Q: What surface of the target does the binder cover?

A: The target is large ribosomal subunit protein uL1 from Leptonema, possibly just one domain of it. The binder, an 88-residue minibinder, lays its second and third helices across a nonpolar patch of prolines, methionines and valine, bordered by lysines and arginines. The structures and binding effects discussed here are all computed predictions, not laboratory measurements.

Q: These are the starting sequences.

Target: MNRGKKWKAAYEKINPGELLSVEEAASKIGELSTTKFDGSVDASLKIGYKSLQNVRGIVRLPHGTGKNIRVCVIAKADKHAAAKEAGAEFVGAEDIIEKIQTEKWTDFDACIATPDMMPKIGKLGQILGRKGLMPKPKAGTVTDDVATAIKNVKAGQVEYKADKTGVVAVPVGRVSFGQEKLAENIRHLYQSIIRDKPSDAKGEYVKTLHISPTMGPALKINARNLI

Binder: GFEERLERRIEDLEEMKEDIKEFLEELRDKMSEDEYENRMFDYEEMFEFYVEQMRKKAGEGEAVRELERMFREFMREMREELREIMRQ

Here is the predicted structure of the unmutated complex.
């Protein structure tokens, strides 16, 4: 990928290989942003484990990601009032399932379903799965308690998963969050991933930790001080 | 006892889950590697979820049968979707 002038200027502010404290990196992130809008800040963790498909989990970031999450709830009618009151943008039952199936409609950011609706959602596996929208029990999105699930998702619950190269990439906020909020989110993410470390993992589980703003270069963080 | 009957129901559901995973494996070249791995993980997670619910309701035969019916219907719908992918 060719890098523009703004990216090269930002990159010159980085000492290659330098390890920063999380506070230093979070403070410096604003200098590295190459966009005029309030960009996302992403964390990237390189995981050392032989069964990467099993490296996944859920983390609740204390300050959220800054993204306004639109929630779709699929439940029977007796749950609809509670879902709307909790802030779900789309609430329905078979009507929403049909809309997803026939229109390939996925204009939402999270999907919550009750267990008694999951049988009818099975046919949507490709449509929802390709977008990462399939409700999952361990994410708390297959539940009878839709109000709590809506609140958790809107409060900054994020799912993480290692890719085939061993990288976990997670949004940890916005450039505008500032040093304190970004550092807290990053620390919480790291601690959560370490807490979920498989018992048979050998050596250093998290090999590296970087953060970067949208369209900007990455800063390497010294993970040893994040516990 | 009811514990032995519950474990037999769970064994039947596990066989059904493994059968659909084998079918998914036959379709690996018709989807991205990420989609294939996500589906494999999701089928296992849904099996574990419904089995956990059935174990919590052990001794409540109607609740156990309803949960079993839900899982069987979910897997049947997933199988039908895989058949559509196979035809593409």
């Amino acid at each position: 990928m060719n890098r523009g002038k703004k990216w090269k200027a930002a990159y010159e502010k980085i000492n290659p290989g330098e390890l920063l404290s999380v506070e230093e990196a979070a403070s410096k992130i604003g200098e590295l942003s190459t966009t005029k809008f309030d960009g996302s800040v992403d964390a990237s963790l390189k995981i050392g484990y032989k069964s990467l498909q099993n490296v996944r989990g859920i983390v609740r970031l204390p300050h959220g990601t800054g993204k306004n999450i639109r929630v779709c709830v699929i439940a029977k009618a007796d749950k609809h009032a509670a879902a709307k009151e909790a802030g779900a943008e789309f609430v329905g039952a078979e009507d929403i399932i049909e809309k997803i199936q026939t229109e390939k409609w996925t204009d939402f950011d999270a999907c919550i379903a009750t267990p008694d609706m999951m049988p009818k959602i099975g046919k949507l596996g490709q449509i929802l799965g390709r977008k990462g929208l399939m409700p999952k029990p361990k994410a708390g999105t297959v539940t009878d308690d839709v109000a709590t699930a809506i609140k958790n998702v809107k409060a900054g619950q994020v799912e993480y998963k290692a890719d085939k190269t061993g990288v976990v990439a997670v949004p940890v906020g916005r450039v505008s969050f500032g040093q304190e909020k970004l550092a807290e989110n990053i620390r919480h993410l790291y601690q959560s991933i370490i807490r979920d470390k498989p018992s048979d993992a050998k050596g250093e589980y998290v090999k590296t930790l970087h953060i970067s703003p949208t369209m900007g270069p990455a800063l390497k963080i010294n993970a040893r001080n994040l516990i | 006892g009811f514990e032995e009957r519950l474990e037999r129901r769970i064994e039947d559901l596990e066989e059904m889950k493994e059968d659909i995973k084998e079918f998914l494996e036959e379709l690996r070249d018709k989807m991205s590697e990420d989609e294939y791995e996500n589906r494999m993980f999701d089928y296992e997670e849904m099996f574990e979820f419904y089995v956990e619910q059935m174990r919590k309701k052990a001794g409540e035969g109607e609740a156990v049968r309803e949960l079993e019916r839900m899982f069987r219907e979910f897997m049947r719908e997933m199988r039908e979707e895989l058949r559509e992918i196979m035809r593409q």

Each variant is compared with the baseline, the best design so far. What happens when binder Phe49 goes to Tyr?

A: It is predicted to bind worse, so Phe stays. Either ring rests on target Pro115, Pro137 and Val142, and the variant even adds a salt bridge from binder Glu48 to target Lys138. The contacts don't explain the loss, though a hydroxyl may be unwelcome in such nonpolar surroundings.

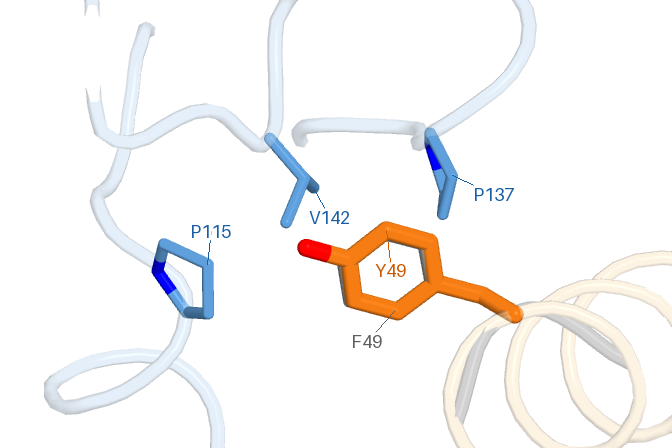
Phe49 to Tyr beside target Pro115, Pro137 and Val142, with the old side chain gray, the new one orange and target residues blue. These views use one predicted model apiece and draw its polar contacts as dashes; the description keeps to bonds found in a majority of the models.

Q: What about Arg39 to Trp with Met78 to Leu?

A: The pair is predicted to bind far worse and is dropped. Binder Arg39 only grazes target Gly125 and Gln126, while Met78 lies against target Gly122. The variant has no reliable docked position, so neither a bulky Trp nor a branched Leu can be singled out.

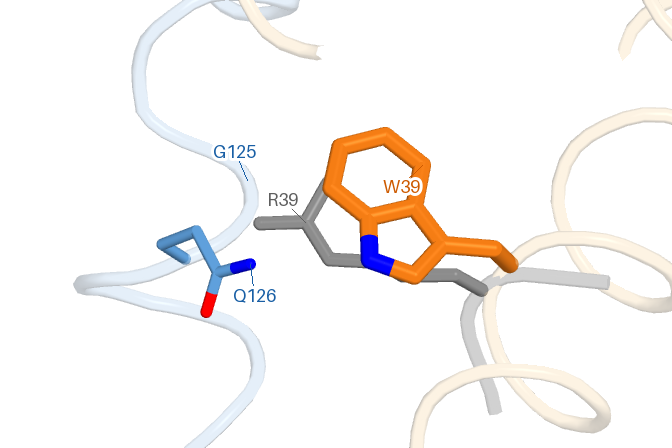
Arg39 to Trp near target Gly125 and Gln126.

Q: And Glu45 to Ile with Phe74 to His?

A: This variant is expected to bind far worse, and its placement is uncertain. In the baseline, binder Glu45 lies along target Pro137 and Lys138 and hydrogen bonds to the latter's backbone, which an Ile side chain cannot do. Binder Phe74 covers target Met118, Pro119, Gly122 and Met134, a greasy site that may suit polar His poorly. Either mutation could be responsible, and neither is kept.

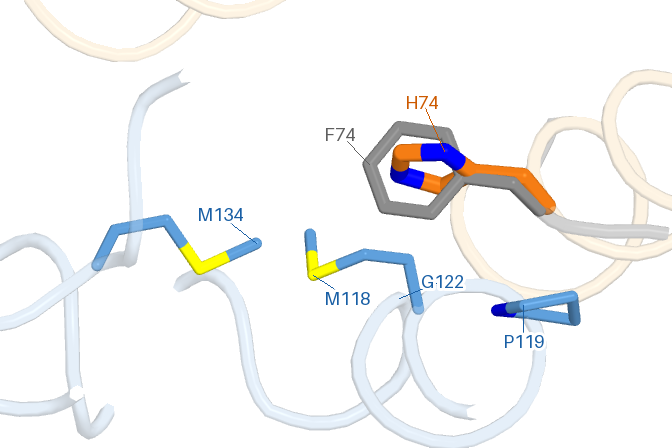
Phe74 to His, overlaid on the baseline pose, with target Met118, Pro119, Gly122 and Met134.

Q: How does Glu81 to Asp fare?

A: It is predicted to bind better and becomes the baseline. Binder Glu81 contacts target Lys123, Gly125 and Gln126 and hydrogen bonds to the backbone of the last two, whereas Asp merely brushes Lys123 and Gln126. Elsewhere, binder Asn38 gains a hydrogen bond to target Arg56, binder Glu48 pairs with target Lys138, and the third helix loses some packing as binder Met70 moves from target Pro119 to Pro115. The shorter side chain may let the binder settle differently, but its own contacts don't explain the gain.

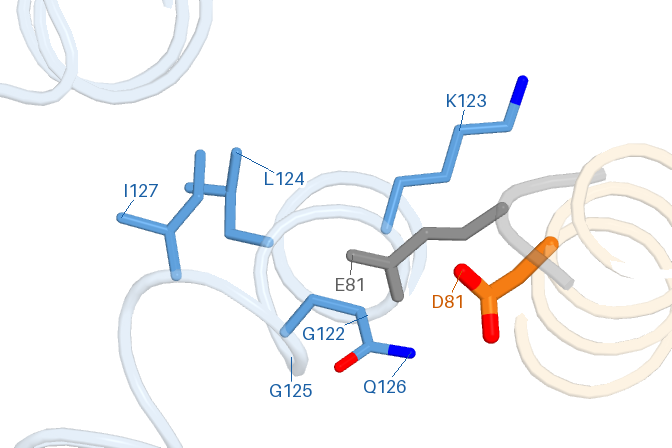
Glu81 to Asp beside the target stretch from Gly122 to Ile127.

Q: With Asp81 in place, what do Phe41 to His and Asp42 to Gln do?

A: Together they are predicted to bind better, and both carry forward. Binder His41 leans on target Arg56 as Phe did, offering a more polar ring to that charged neighbor. Binder Gln42 gives up Asp's salt bridge to target Lys136 and lightly touches target Gly122 and Met134. Binder Glu45 loses its Pro137 contact and hydrogen bond, and Glu48 its salt bridge. These losses leave the improvement unexplained, and neither mutation can take the credit alone.

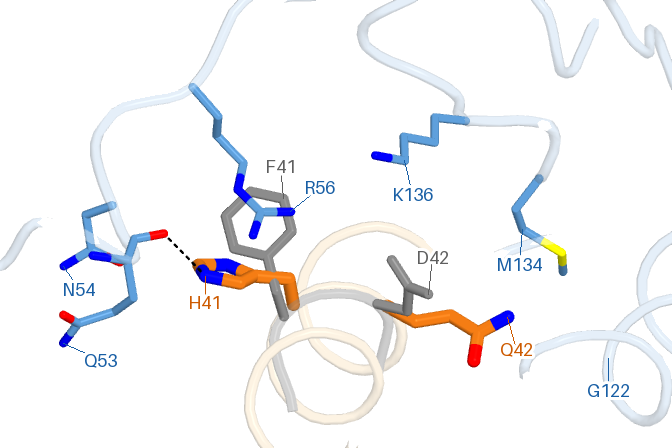
Phe41 to His and Asp42 to Gln among target Gln53, Asn54, Arg56, Gly122, Met134 and Lys136.

Q: What comes of Glu37 to Asp, Asn38 to Asp and Leu67 to Phe?

A: The model expects this trio to bind better, making it the new baseline. Binder Asn38 has only faint contacts by now, but Asp38 forms salt bridges with target Arg56 and Lys161. Binder Asp37 keeps Glu's contact with target Gln53, Phe67 just reaches target Pro115, and Glu35 gains a hydrogen bond to target Gln126. A negative charge between two positive ones is a plausible reason, though this variant doesn't isolate it.

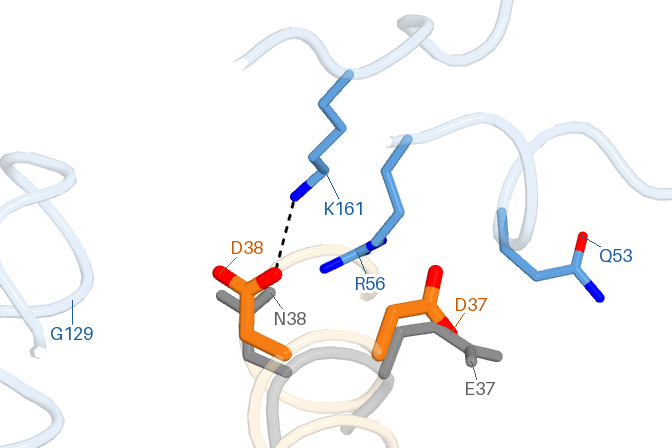
Asn38 to Asp and Glu37 to Asp with target Gln53, Arg56, Gly129 and Lys161.

Q: How about Asp34 to Leu, Tyr50 to Met and Asp81 to Asn?

A: That combination is predicted to bind far worse, with no dependable pose, and is discarded. In this baseline, binder Asp34 barely reaches target Lys161 and Asp81 has no stable contact. Binder Tyr50 hydrogen bonds to the backbone of target Pro115, and Met lacks the hydroxyl for that. The lost bond is one suspect, as is removing two negative charges facing a basic surface.

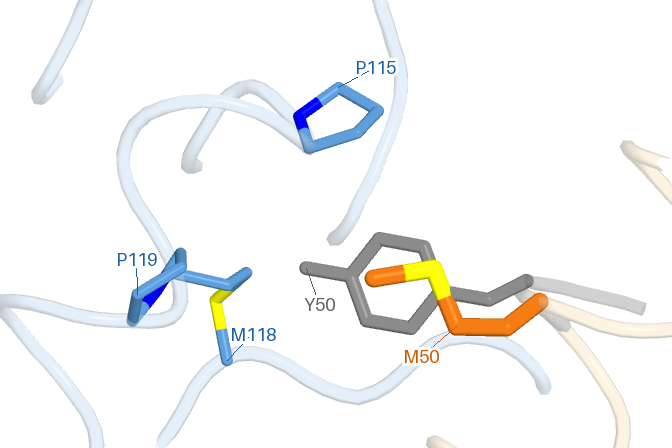
Tyr50 to Met, overlaid on the baseline pose, with target Pro115, Met118 and Pro119.

Q: And Phe49 to Pro with Glu73 to Ala?

A: The prediction is that they bind far worse, so the baseline stands. No convincing complex emerges. Pro removes the ring covering target Pro115, Pro137 and Val142 and tends to kink a helix, while Ala shortens the binder side chain resting on target Pro119. Pro seems the likelier cause, but the effects aren't separated.

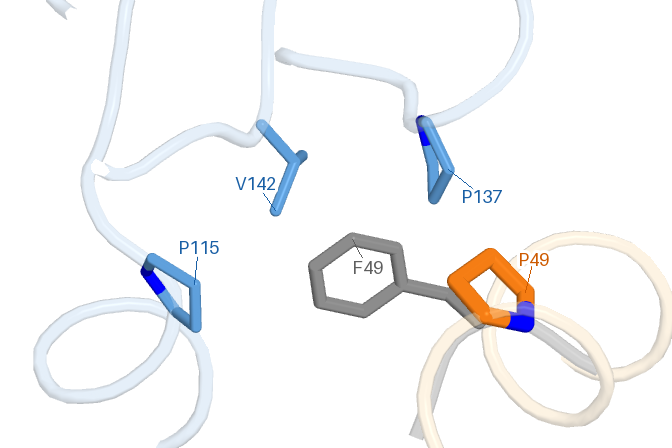
Phe49 to Pro, overlaid on the baseline pose, with target Pro115, Pro137 and Val142.

Q: What do Met70 to Ile, Glu73 to Ile and Glu80 to Trp give?

A: They give a variant predicted to bind far worse, and none is retained. The binder shifts on the target. Its residue 70 trades target Pro115 for Pro119 while keeping Asp116, Ile73 still meets Pro119, and residue 80 makes no lasting contact as Glu or Trp. Two Ile residues, branched close to the backbone, might fit this helix face awkwardly, but the contacts identify no cause.

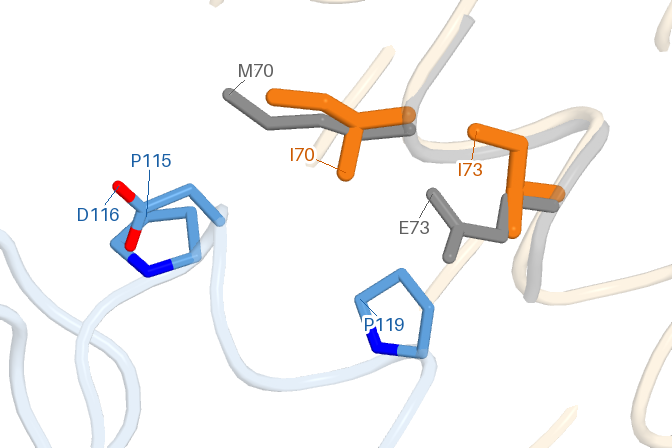
Met70 to Ile and Glu73 to Ile against target Pro115, Asp116 and Pro119.

Q: What does Phe74 to Leu do?

A: With Leu, the design is predicted to bind better, and it becomes the baseline. Binder Phe74 at this stage contacts only target Pro119, while Leu reaches Met118 too. Binder Tyr50 gains packing against target Pro115, and binder Glu77 against target Gly122. Binder Glu35 exchanges its hydrogen bond to target Gln126 for a salt bridge with Arg130. A smaller side chain that remains nonpolar probably lets the helices sit more snugly.

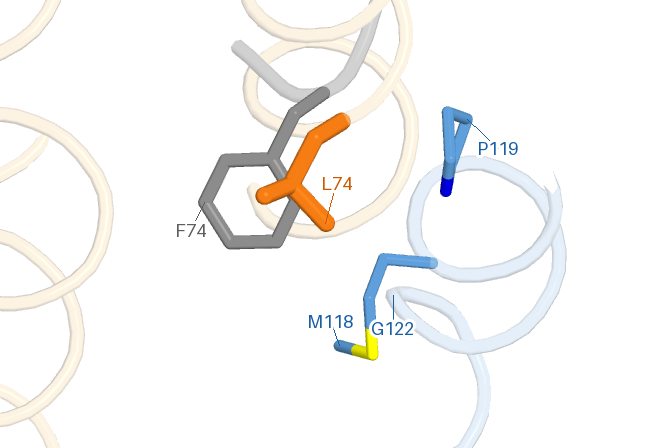
Phe74 to Leu with target Met118, Pro119 and Gly122.

Q: What about Asp37 to Leu, Met46 to Arg and Glu77 to Asn?

A: This set is expected to bind far worse and is rejected. The model cannot place it with confidence. Binder Asp37 normally meets target Gln53, and Glu77 meets target Gly122. Binder Met46 nestles against target Met118 and Pro137, so Arg would push a positive charge into a nonpolar patch ringed by basic residues. That is a likely problem, though the other mutations may contribute.

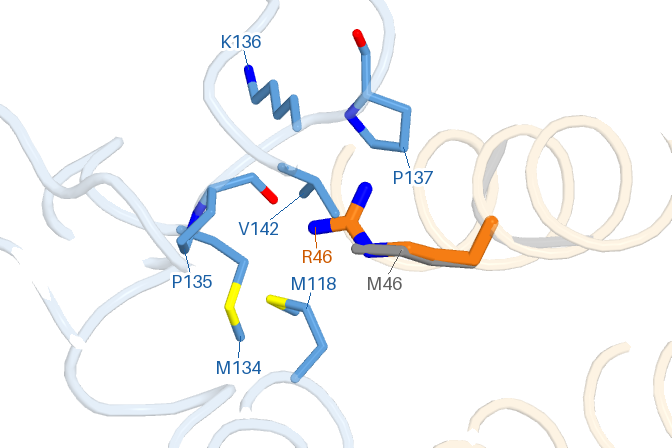
Met46 to Arg, overlaid on the baseline pose, with target Met118, Met134 through Pro137, and Val142.

Q: How does Glu45 to Tyr turn out?

A: It is predicted to bind far worse, so Glu stays. Tyr contacts the same target residues, Pro137 and Lys138. Binder Glu48 gains a salt bridge to Lys138, while binder Asp81 loses a hydrogen bond it makes to target Gln126 in this baseline. These changes hardly explain so large a drop, but this lysine-rich edge may prefer a flexible acid to a bulky ring.

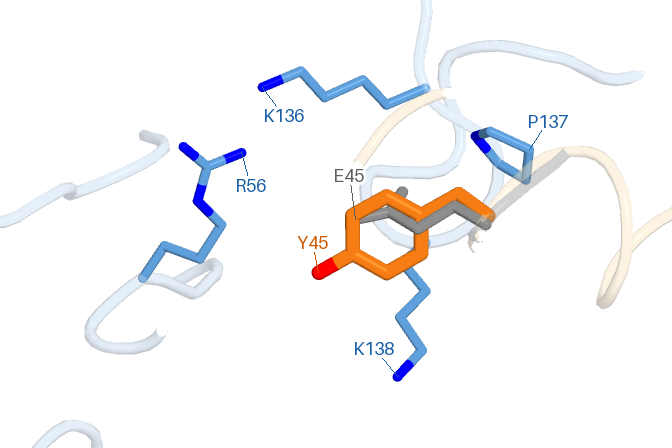
Glu45 to Tyr near target Arg56, Lys136, Pro137 and Lys138.

Q: And Met70 to Leu with Glu77 to Gly?

A: The pair is predicted to bind about as well as the baseline and isn't adopted. Binder Leu70 keeps target Asp116 and swaps Pro115 for Pro119, while Gly77 only skims target Gly122 and Lys123. Unless the effects cancel, both positions have some latitude. Ile70 makes the same swap, so that contact change alone is unlikely to explain the earlier variant's result.

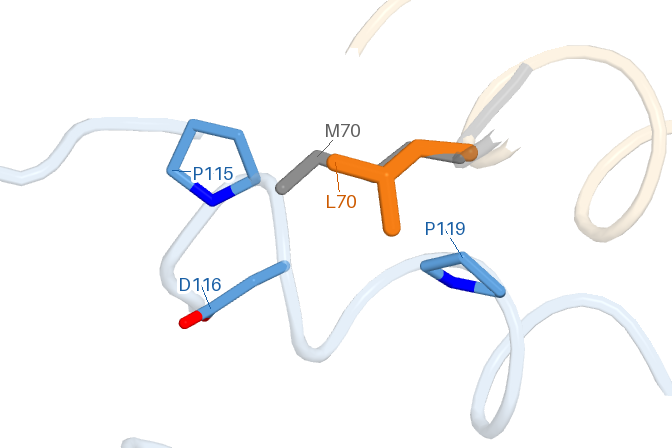
Met70 to Leu beside target Pro115, Asp116 and Pro119.

Q: What happens with Asp38 to Phe?

A: Phe makes the design bind far worse in the prediction, and Asp remains. The salt bridges to target Arg56 and Lys161 vanish, and the ring lies against target Gly129, Met134 and Lys136 instead. Binder Asp37 loses target Gln53, though binder Glu33 picks up a salt bridge to target Lys164. New packing apparently cannot replace the charge pairing, which supports a role for Asp38 in the earlier trio.

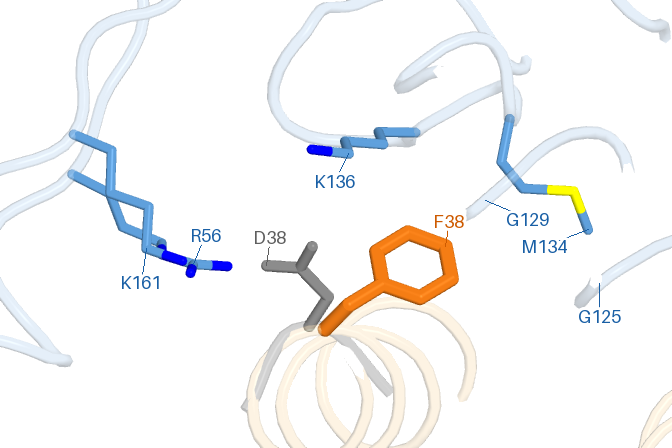
Asp38 to Phe among target Arg56, Gly125, Gly129, Met134, Lys136 and Lys161.

Q: How about Met46 to Leu?

A: Predicted binding is essentially unchanged, and the baseline keeps Met. Binder Leu46 holds on to target Pro137 but no longer reaches Met118. A shorter nonpolar side chain seems sufficient here.

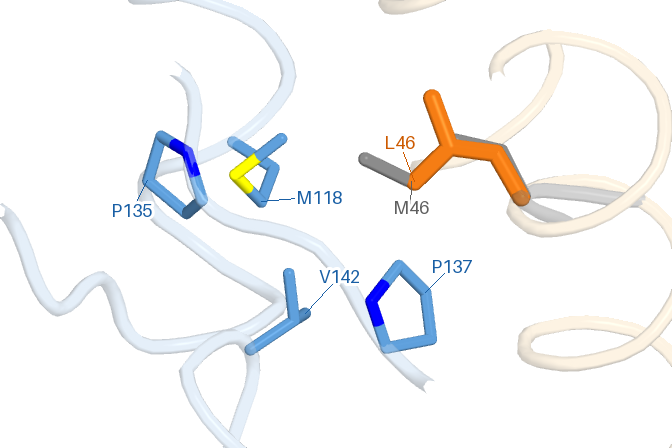
Met46 to Leu with target Met118, Pro135, Pro137 and Val142.

Q: And Glu33 to Asp?

A: It is expected to bind much the same, so it isn't carried forward. Binder Glu33 has no persistent contact, whereas Asp forms a salt bridge with target Lys164. Binder Met70 also gains target Pro119. A salt bridge at the rim, where water competes for both charges, may be worth little.

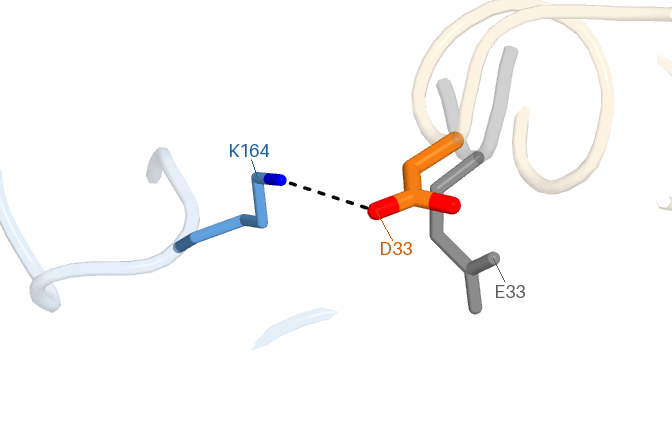
Glu33 to Asp beside target Lys164.

Q: Which design comes out best overall?

A: The baseline reached with Phe74 to Leu, which also carries Asp37, Asp38, His41, Gln42, Phe67 and Asp81. It is predicted to bind far better than the starting design, with a confidently modelled interface.

Final binder: GFEERLERRIEDLEEMKEDIKEFLEELRDKMSEDEYDDRMHQYEEMFEFYVEQMRKKAGEGEAVREFERMFRELMREMREDLREIMRQ

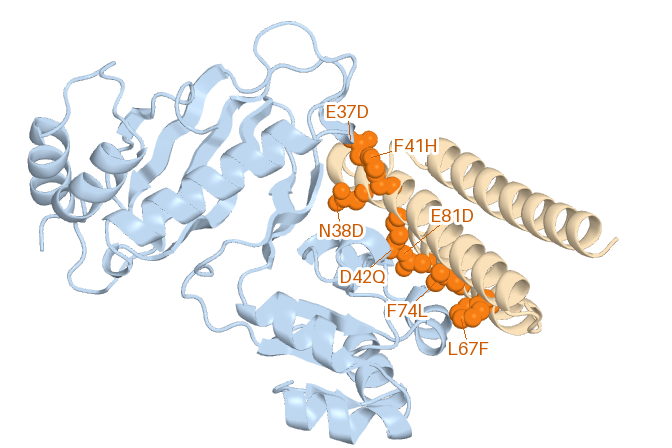
The final complex, with the target pale blue, the binder pale orange and side chains that differ from the start as orange spheres.

Q: What does this target want from a binder?

A: The predictions favor a nonpolar center with an acidic, polar border. In the center, binder Phe49, Met or Leu at 46, and Leu74 cover target Pro115, Met118, Pro119, Pro137 and Val142. Binder Tyr50 hydrogen bonds to the Pro115 backbone, and Met78 lies on target Gly122, though neither is varied alone.

At the border, they favor binder Asp38 between target Arg56 and Lys161, Glu45 beside target Lys138, and the shorter Asp at 81, which in the final model hydrogen bonds to target Gln126. Binder Glu35 pairs with target Arg130, and binder His41 rests on target Arg56 and hydrogen bonds to Asn54. Binder positions 33, 70 and 77 appear more forgiving.

The predictions argue against Phe at binder position 38 and Tyr at 45 or 49. Arg46, Pro49 and His74 also look risky, although each appears only alongside other mutations. An extra contact or salt bridge does not by itself mean better predicted binding.